User: Which surface of the target does this antibody Fv cover? The target is EmrR, a MarR/EmrR family transcriptional regulator.

Target: MKLNHDCVRACMLYLEENLDMKSRINLVGVHLKGYSDDDVLYSFIKLSEAGFINGKPQPAGNNPAYVFMTTSITYEGHKFIDSVRDDKVWSATKKISSKVKSISIEMLTTIATNVLTKMLLG

Starting design: VH: EVKLEESGAELVRPGASVTLSCAASGYTFTDASMHWVKQPPVGGLEWIGTLQPRDGKPAYNQNFKGRATLTADKSSSTAYMELRSLTSEDSAVYYCTRRRSFDIHVPSLNYLDYWGQGTSVTVSS VL: DIQMTQSPSSLSASLGGKVTITCQSSQDIYNHLGWYQHKPGKGPRLLIHYAYRLQPDIPSRFSGSGSGRDYSFSISNLEPEDTATYYCLQYLIQPLTFGAGTKLELK

Folding the sequences together gives this model.
Amino acid sequence: MKLNHDCVRACMLYLEENLDMKSRINLVGVHLKGYSDDDVLYSFIKLSEAGFINGKPQPAGNNPAYVFMTTSITYEGHKFIDSVRDDKVWSATKKISSKVKSISIEMLTTIATNVLTKMLLG
Amino acid sequence: EVKLEESGAELVRPGASVTLSCAASGYTFTDASMHWVKQPPVGGLEWIGTLQPRDGKPAYNQNFKGRATLTADKSSSTAYMELRSLTSEDSAVYYCTRRRSFDIHVPSLNYLDYWGQGTSVTVSS
Amino acid sequence: DIQMTQSPSSLSASLGGKVTITCQSSQDIYNHLGWYQHKPGKGPRLLIHYAYRLQPDIPSRFSGSGSGRDYSFSISNLEPEDTATYYCLQYLIQPLTFGAGTKLELK
Repeated sequence: MKLNHDCVRACMLYLEENLDMKSRINLVGVHLKGYSDDDVLYSFIKLSEAGFINGKPQPAGNNPAYVFMTTSITYEGHKFIDSVRDDKVWSATKKISSKVKSISIEMLTTIATNVLTKMLLG
Repeated sequence: EVKLEESGAELVRPGASVTLSCAASGYTFTDASMHWVKQPPVGGLEWIGTLQPRDGKPAYNQNFKGRATLTADKSSSTAYMELRSLTSEDSAVYYCTRRRSFDIHVPSLNYLDYWGQGTSVTVSS
Repeated sequence: DIQMTQSPSSLSASLGGKVTITCQSSQDIYNHLGWYQHKPGKGPRLLIHYAYRLQPDIPSRFSGSGSGRDYSFSISNLEPEDTATYYCLQYLIQPLTFGAGTKLELK
């Protein structure tokens, strides 16, 4: 499956809105507007592998890969969210990043941070 | 205003099938999954299953698998439940209810937040 | 499947009083629990999601708490409109399962 960067951003914004200090959220079955459930789950898996959120898919009783509990966004996850939260920053980031065929999450974060910095220095 | 309008009451014979409808308005139909819930005359609520209108993916409670079929028509914003091989134990009120997808521009954390008025199904010989 | 044990099955209470309803799950559900009010002839109404998060239009006299397997729902300052059947719902794992319900009657 190909990683959808808009979906990745939506996944992180979902967690920012829904996690608090007491919560544990099951990422299996999360529905995000405009994205398939497969894209959403794939994005959460890759975000965990990249160290942006904690947790991993685990069996729930007799049901394979059927809870994916997360309790926190990591420091690196927050750096990503902070750079891409604003729609204007994200739109500008996508315009810049679309000039190449593929781009890593780290490079997206770098581009978004630069766009955000430029907007703030105004 | 979100509205789920269910089809009218059904009187059917044992062994027959029935198809119930749930017409959605006030939101983008493909932005939410549709769930179906049974309320028998005596007893509590039982979840039947869910359908994603965007891709037509259903999931069913095992108690209804093989007897229930969930579908949706995106052009009319209507969800359907067919229940086959009816018995008197299927006499109940059936609800449709939605689970809204999360929208980063309009955050909402509601699960099964809007419900239809219910459709009464009576199975009698 | 996750079983939900709700108690009591019925309650009788006075206006202005307080009631508490409990639900116990057969395994940890990590606050993936909703509380619903159901009146005859209408669809259920969501009051509380994620065990303790009150819906925007629901009065603060409704509250929820709990963790792990043990969850509580309370109504304070009871009003006549609170006469209804109340259900818990776990939504951690499909199939979604409801408690058996609690009928609340006001005198």

Reply: It covers a long loop and the neighbouring helices, with the light chain mainly on the loop's first half and the heavy chain on its second. All structures and binding outcomes here are predicted, not measured. H: and L: mark the antibody's heavy and light chains, and unprefixed residues are the target's. Numbering is sequential along each chain. Each step builds on, and is compared with, the incumbent, the best design so far.

User: What does L:L92F do?

Reply: In CDR-L3, L:Leu92 rests on Asn26 and hydrogen-bonds to it through its backbone. Predicted binding is about the same, so leucine stays. Phenylalanine also reaches Val67 and Met69, with no evident benefit.

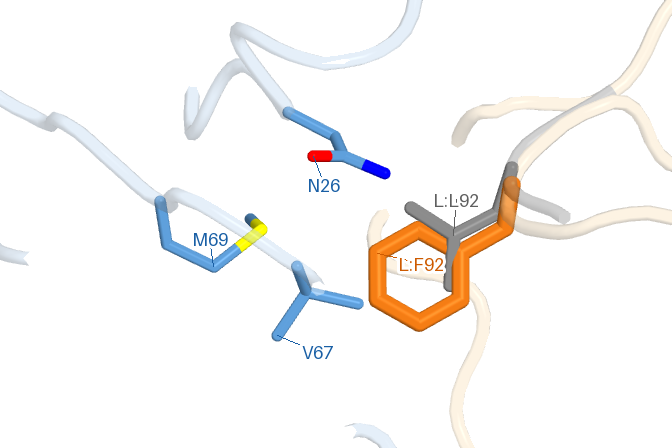
L:L92F beside Asn26, Val67 and Met69, with the old side chain gray, the new one orange and target residues blue. Only one of the repeated predictions is pictured each time, with dashes for its possible hydrogen bonds; the text goes by what most predictions agree on, which may be fewer bonds.

User: And H:S101Y, in CDR-H3?

Reply: H:Ser101 lies against His31, Leu32 and Lys33. Predicted binding is far stronger, making this the incumbent. Tyrosine meets the same residues, probably covering them more fully. Elsewhere, H:Arg54 engages Leu32 and Asp37 and H:Leu109 meets Tyr14, while hydrogen bonds from H:Gln52 to His31 and H:His105 to Asp87 disappear.

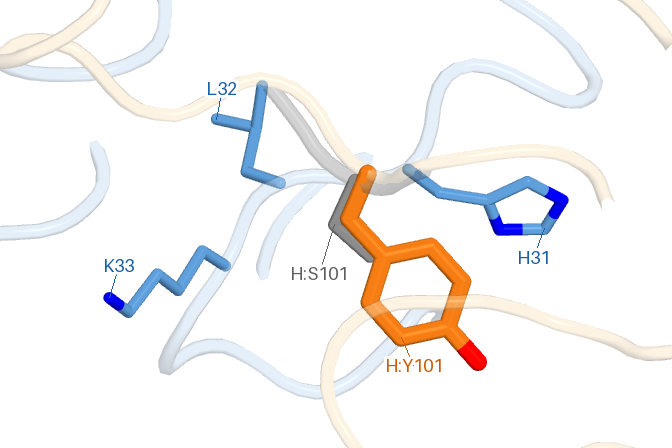
H:S101Y with His31, Leu32 and Lys33.

User: What about L:Y30F?

Reply: L:Tyr30, in CDR-L1, sits against Arg24 and Met69. The modelled interaction holds steady, and tyrosine stays. Phenylalanine keeps those contacts, suggesting the hydroxyl adds little.

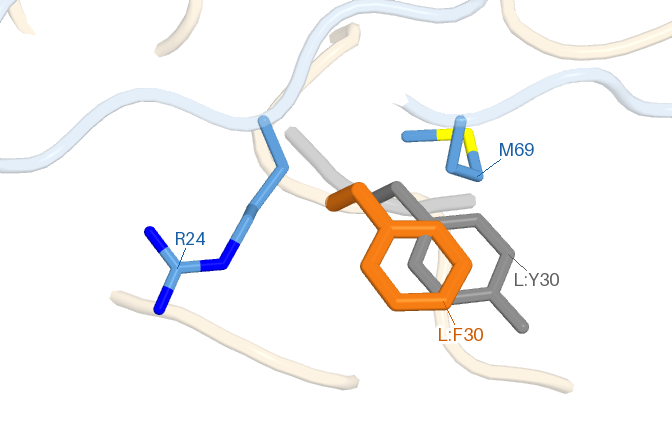
L:Y30F with Arg24 and Met69.

User: How does H:Q52R fare?

Reply: H:Gln52, in CDR-H2, hydrogen-bonds to Asp37. The swap underperforms badly in silico. Arginine forms a salt bridge with Asp37 and bonds to the Tyr35 backbone, but H:Arg54 loses its links to Leu32, Tyr35 and Asp37. Another long, positive side chain may crowd this corner.

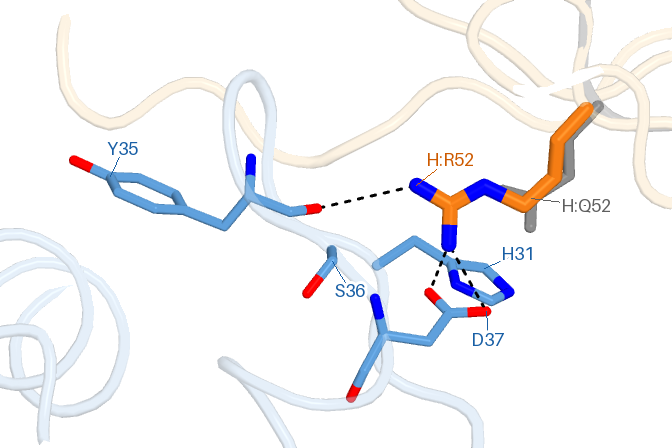
H:Q52R with His31, Tyr35, Ser36 and Asp37.

User: And its neighbour, with H:R54D?

Reply: H:Arg54 pairs with Asp37 and hydrogen-bonds to the backbones of Leu32 and Tyr35. Predicted binding is far weaker. Aspartate finds no lasting partner, and H:Arg99 lets go of Gly29 and His31. Repulsion from Asp37 is a plausible cause.

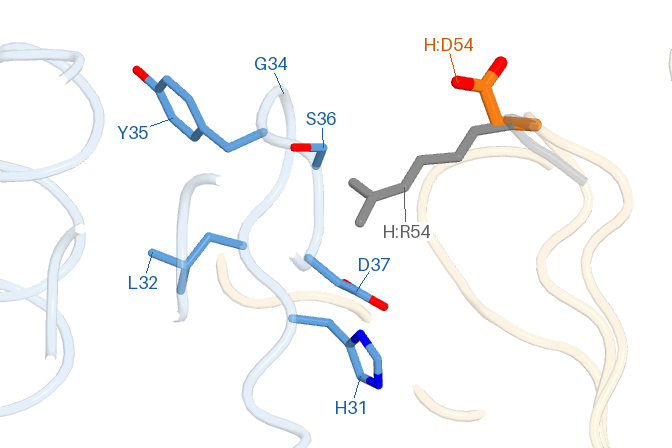
H:R54D near Leu32, Tyr35 and Asp37.

User: What happens with H:N110Q?

Reply: H:Asn110, in CDR-H3, has no consistent contact with the target. Predicted binding is essentially unchanged, so the incumbent stands. Glutamine has none either, which probably explains the tie, although H:His105 regains Asp87.

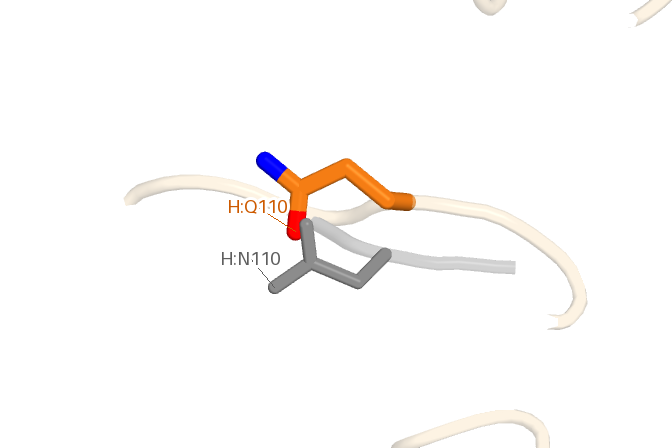
H:N110Q, with no target residue near enough to draw.

User: What about combining H:D31F/H:Y101F/L:Y50W/L:R53L?

Reply: H:Asp31, in CDR-H1, pairs with Lys33, and H:Tyr101 covers His31 through Lys33. In CDR-L2, L:Tyr50 contacts Ser23 and Arg24, while L:Arg53 bonds to the Asn18 backbone and pairs with Asp20. The modelled interaction gets much weaker. No reliable arrangement of the complex emerges. Removing salt bridges on both chains may be responsible, but no swap can be singled out.

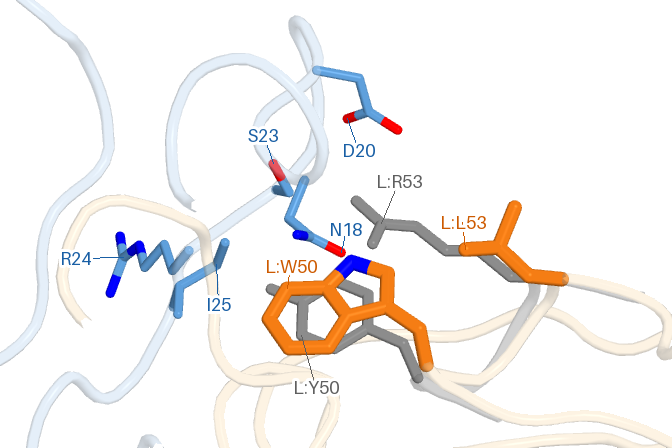
L:Y50W/L:R53L laid onto the incumbent's pose, near Asn18, Asp20, Ser23 and Arg24.

User: And H:R54K/H:F102K/H:I104L/H:P107V?

Reply: H:Arg54 holds Leu32, Tyr35 and Asp37. In CDR-H3, H:Phe102 nestles against Tyr14, Glu17 and Leu32, H:Ile104 against Ala10 and Leu13, and H:Pro107 against Glu17. This set greatly underperforms in silico. The antibody's placement becomes uncertain. Lysine in the largely hydrophobic site of H:Phe102 is a suspect, though this step cannot isolate it.

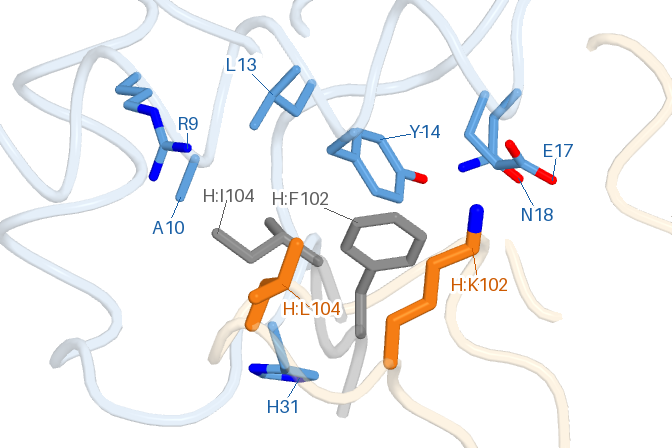
H:F102K/H:I104L laid onto the incumbent's pose, near Ala10, Leu13, Tyr14 and Glu17.

User: What does H:Y101Q do?

Reply: The H:Tyr101 ring lies along His31, Leu32 and Lys33. Predicted binding is much weaker. There is no trustworthy pose to read contacts from, but flexible, polar glutamine presumably cannot replace a broad, flat ring.

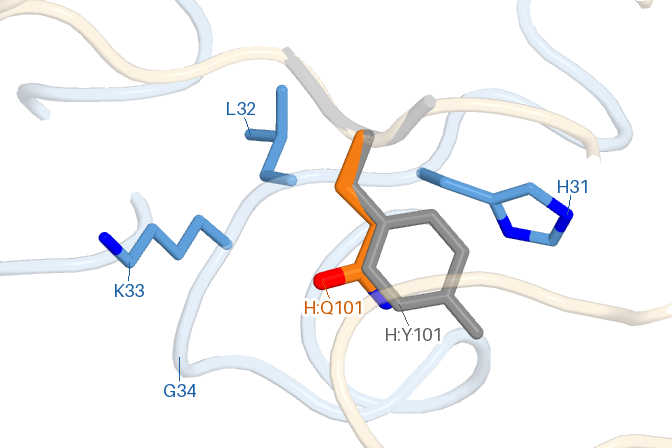
H:Y101Q with His31, Leu32, Lys33 and Gly34.

User: How about H:Y101F/H:S108G/H:N110Q/L:L92F?

Reply: H:Tyr101 covers that same stretch, H:Ser108 and H:Asn110 lack stable target contacts, and L:Leu92 touches Asn26 and Val67. The combination outperforms the incumbent in silico, and all four swaps carry forward. H:Phe101 keeps the ring's contacts, the H:Gly108 backbone bonds to Glu17, L:Phe92 adds Met69, and H:His105 regains Asp87. H:Gln110 remains unengaged. Since H:N110Q and L:L92F are each neutral alone in earlier designs, the gain may come from the other swaps or from their combination.

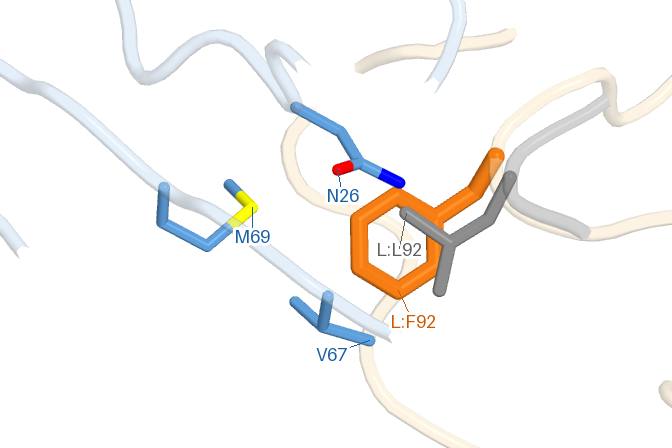
L:L92F with Asn26, Val67 and Met69.

User: What about H:R54S?

Reply: H:Arg54 still bonds to Leu32, Tyr35 and Asp37. Predicted binding stays about level, and arginine is retained. Serine gives up those contacts, so they appear dispensable in this design. That suggests aspartate's earlier penalty comes from its negative charge more than from arginine's absence.

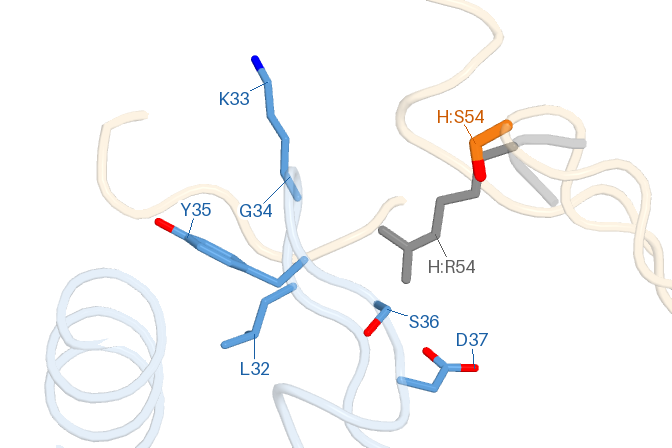
H:R54S near Leu32, Tyr35 and Asp37.

User: And H:Q52R on this incumbent?

Reply: H:Gln52 still hydrogen-bonds to Asp37. The modelled interaction gets weaker. Arginine engages His31 and Asp37, and H:Arg54 again loses its partners. Given the tolerance for H:R54S, that loss alone is an incomplete explanation; the added bulk or charge may itself fit poorly.

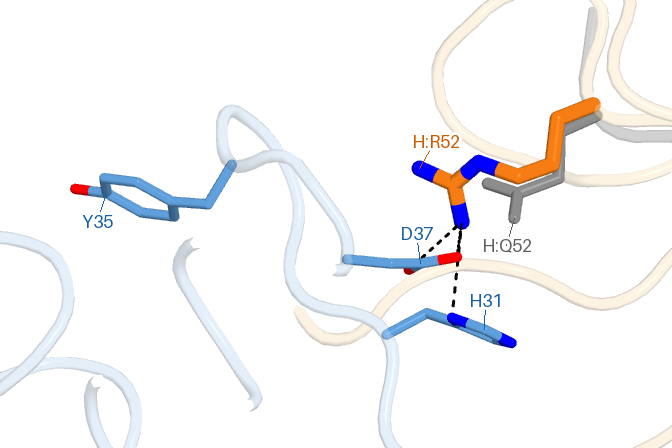
H:Q52R with His31, Tyr35 and Asp37.

User: What comes of H:F101G/H:G108S/L:H32V/L:Y52F?

Reply: H:Phe101 covers His31 through Lys33, and H:Gly108 bonds to Glu17. L:His32 sits on Ile25 and Asn26, bonding to the latter's backbone, while L:Tyr52 bonds to Asp20 and touches Lys22. Predicted binding is far weaker. The complex cannot be placed with confidence. Losing both a ring and hydrogen-bonding groups probably hurts, though each swap's share is unknown.

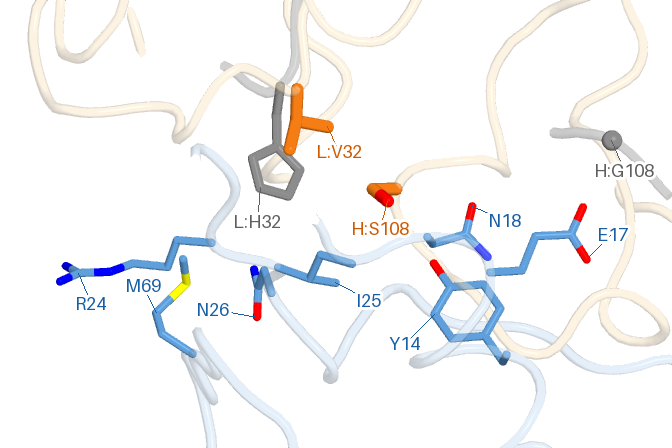
L:H32V/H:G108S laid onto the incumbent's pose, near Glu17, Asn18, Ile25 and Asn26.

User: And L:R53Y?

Reply: L:Arg53 bonds to the Asn18 backbone and forms a salt bridge with Asp20. In silico, the swap underperforms by a wide margin. Tyrosine hydrogen-bonds to Asp20 but loses Asn18, and a neutral hydroxyl is probably a poor substitute for the charge pair.

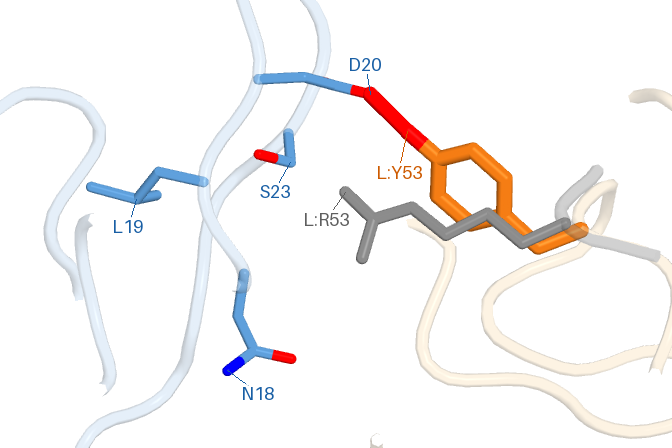
L:R53Y with Asn18, Leu19, Asp20 and Ser23.

User: What does H:F102M do?

Reply: H:Phe102 presses on Tyr14, Glu17 and Leu32, and its backbone pairs with those of His31 and Lys33. The modelled interaction gets much weaker. Methionine keeps the backbone bonds and still touches Tyr14 and Leu32, but not Glu17, and H:Gly108 shifts its bond to Asn18. The site seems to need the ring's shape as well as hydrophobicity.

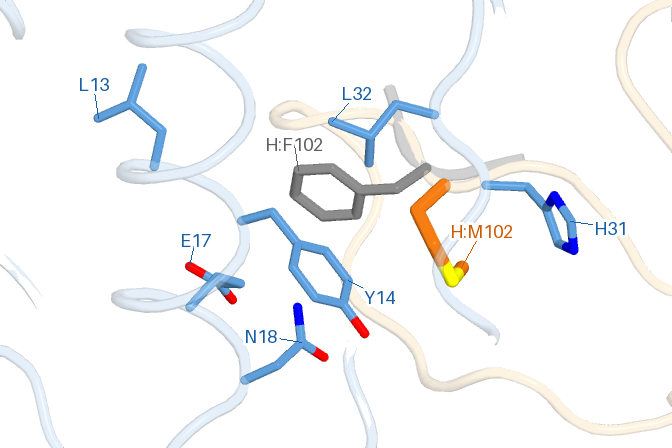
H:F102M with Tyr14, Glu17, His31 and Leu32.

User: And H:R99F?

Reply: H:Arg99, in CDR-H3, bonds to the Gly29 backbone and leans on His31. Predicted binding is stronger, and the swap joins the incumbent. Phenylalanine keeps only His31, and the bond from H:Gly108 to Glu17 also goes. The contacts alone do not explain the gain; perhaps a ring suits histidine and costs less to bury than a charge.

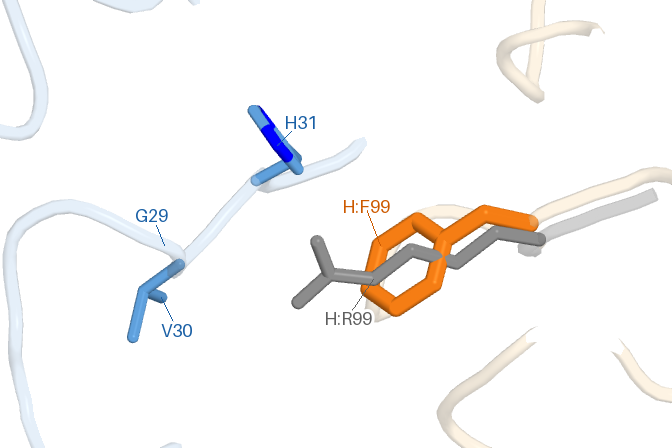
H:R99F with Gly29, Val30 and His31.

User: Which design comes out best overall?

Reply: The one carrying H:R99F/H:S101F/H:S108G/H:N110Q/L:L92F. Its predicted binding is far stronger than the starting design's, and its interface is modelled with confidence.

Final design: VH: EVKLEESGAELVRPGASVTLSCAASGYTFTDASMHWVKQPPVGGLEWIGTLQPRDGKPAYNQNFKGRATLTADKSSSTAYMELRSLTSEDSAVYYCTRFRFFDIHVPGLQYLDYWGQGTSVTVSS VL: DIQMTQSPSSLSASLGGKVTITCQSSQDIYNHLGWYQHKPGKGPRLLIHYAYRLQPDIPSRFSGSGSGRDYSFSISNLEPEDTATYYCLQYFIQPLTFGAGTKLELK

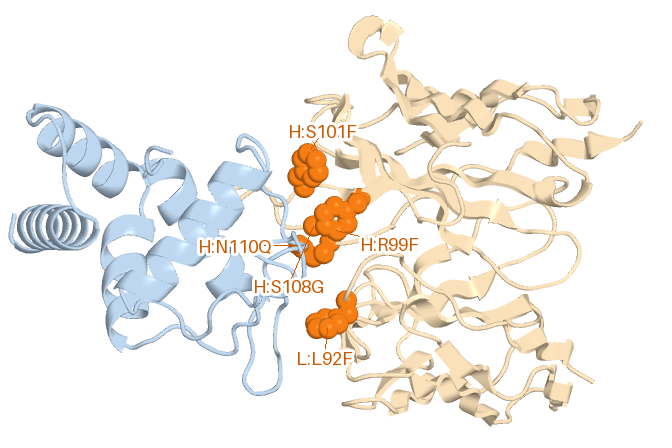
The whole final complex, with the target pale blue, the binder pale orange and side chains that differ from the start as orange spheres.

User: So what does this target want from a binder?

Reply: The predictions favor an aromatic CDR-H3 against the stretch from His31 to Lys33: H:Phe99 on His31, tyrosine or phenylalanine at H:101, and H:Phe102 between that loop and the helix bearing Tyr14. They also favor positive L:Arg53 facing Asp20, and neutral H:Gln52 beside Asp37.

The modelled interface also pairs H:Asp31 and H:Asp103 with Lys33, sets H:Ile104 on Ala10 and Leu13, and uses L:His32, L:Tyr50 and L:Tyr52 for hydrogen bonds, though none of these is tested alone. H:110, L:30 and L:92 tolerate the conservative swaps tried, and H:54 accepts serine.

The predictions argue against aspartate at H:54, arginine at H:52, tyrosine at L:53, and trading the rings at H:101 or H:102 for flexible side chains. Well-placed rings and compatible charges appear to matter more than simply adding contacts.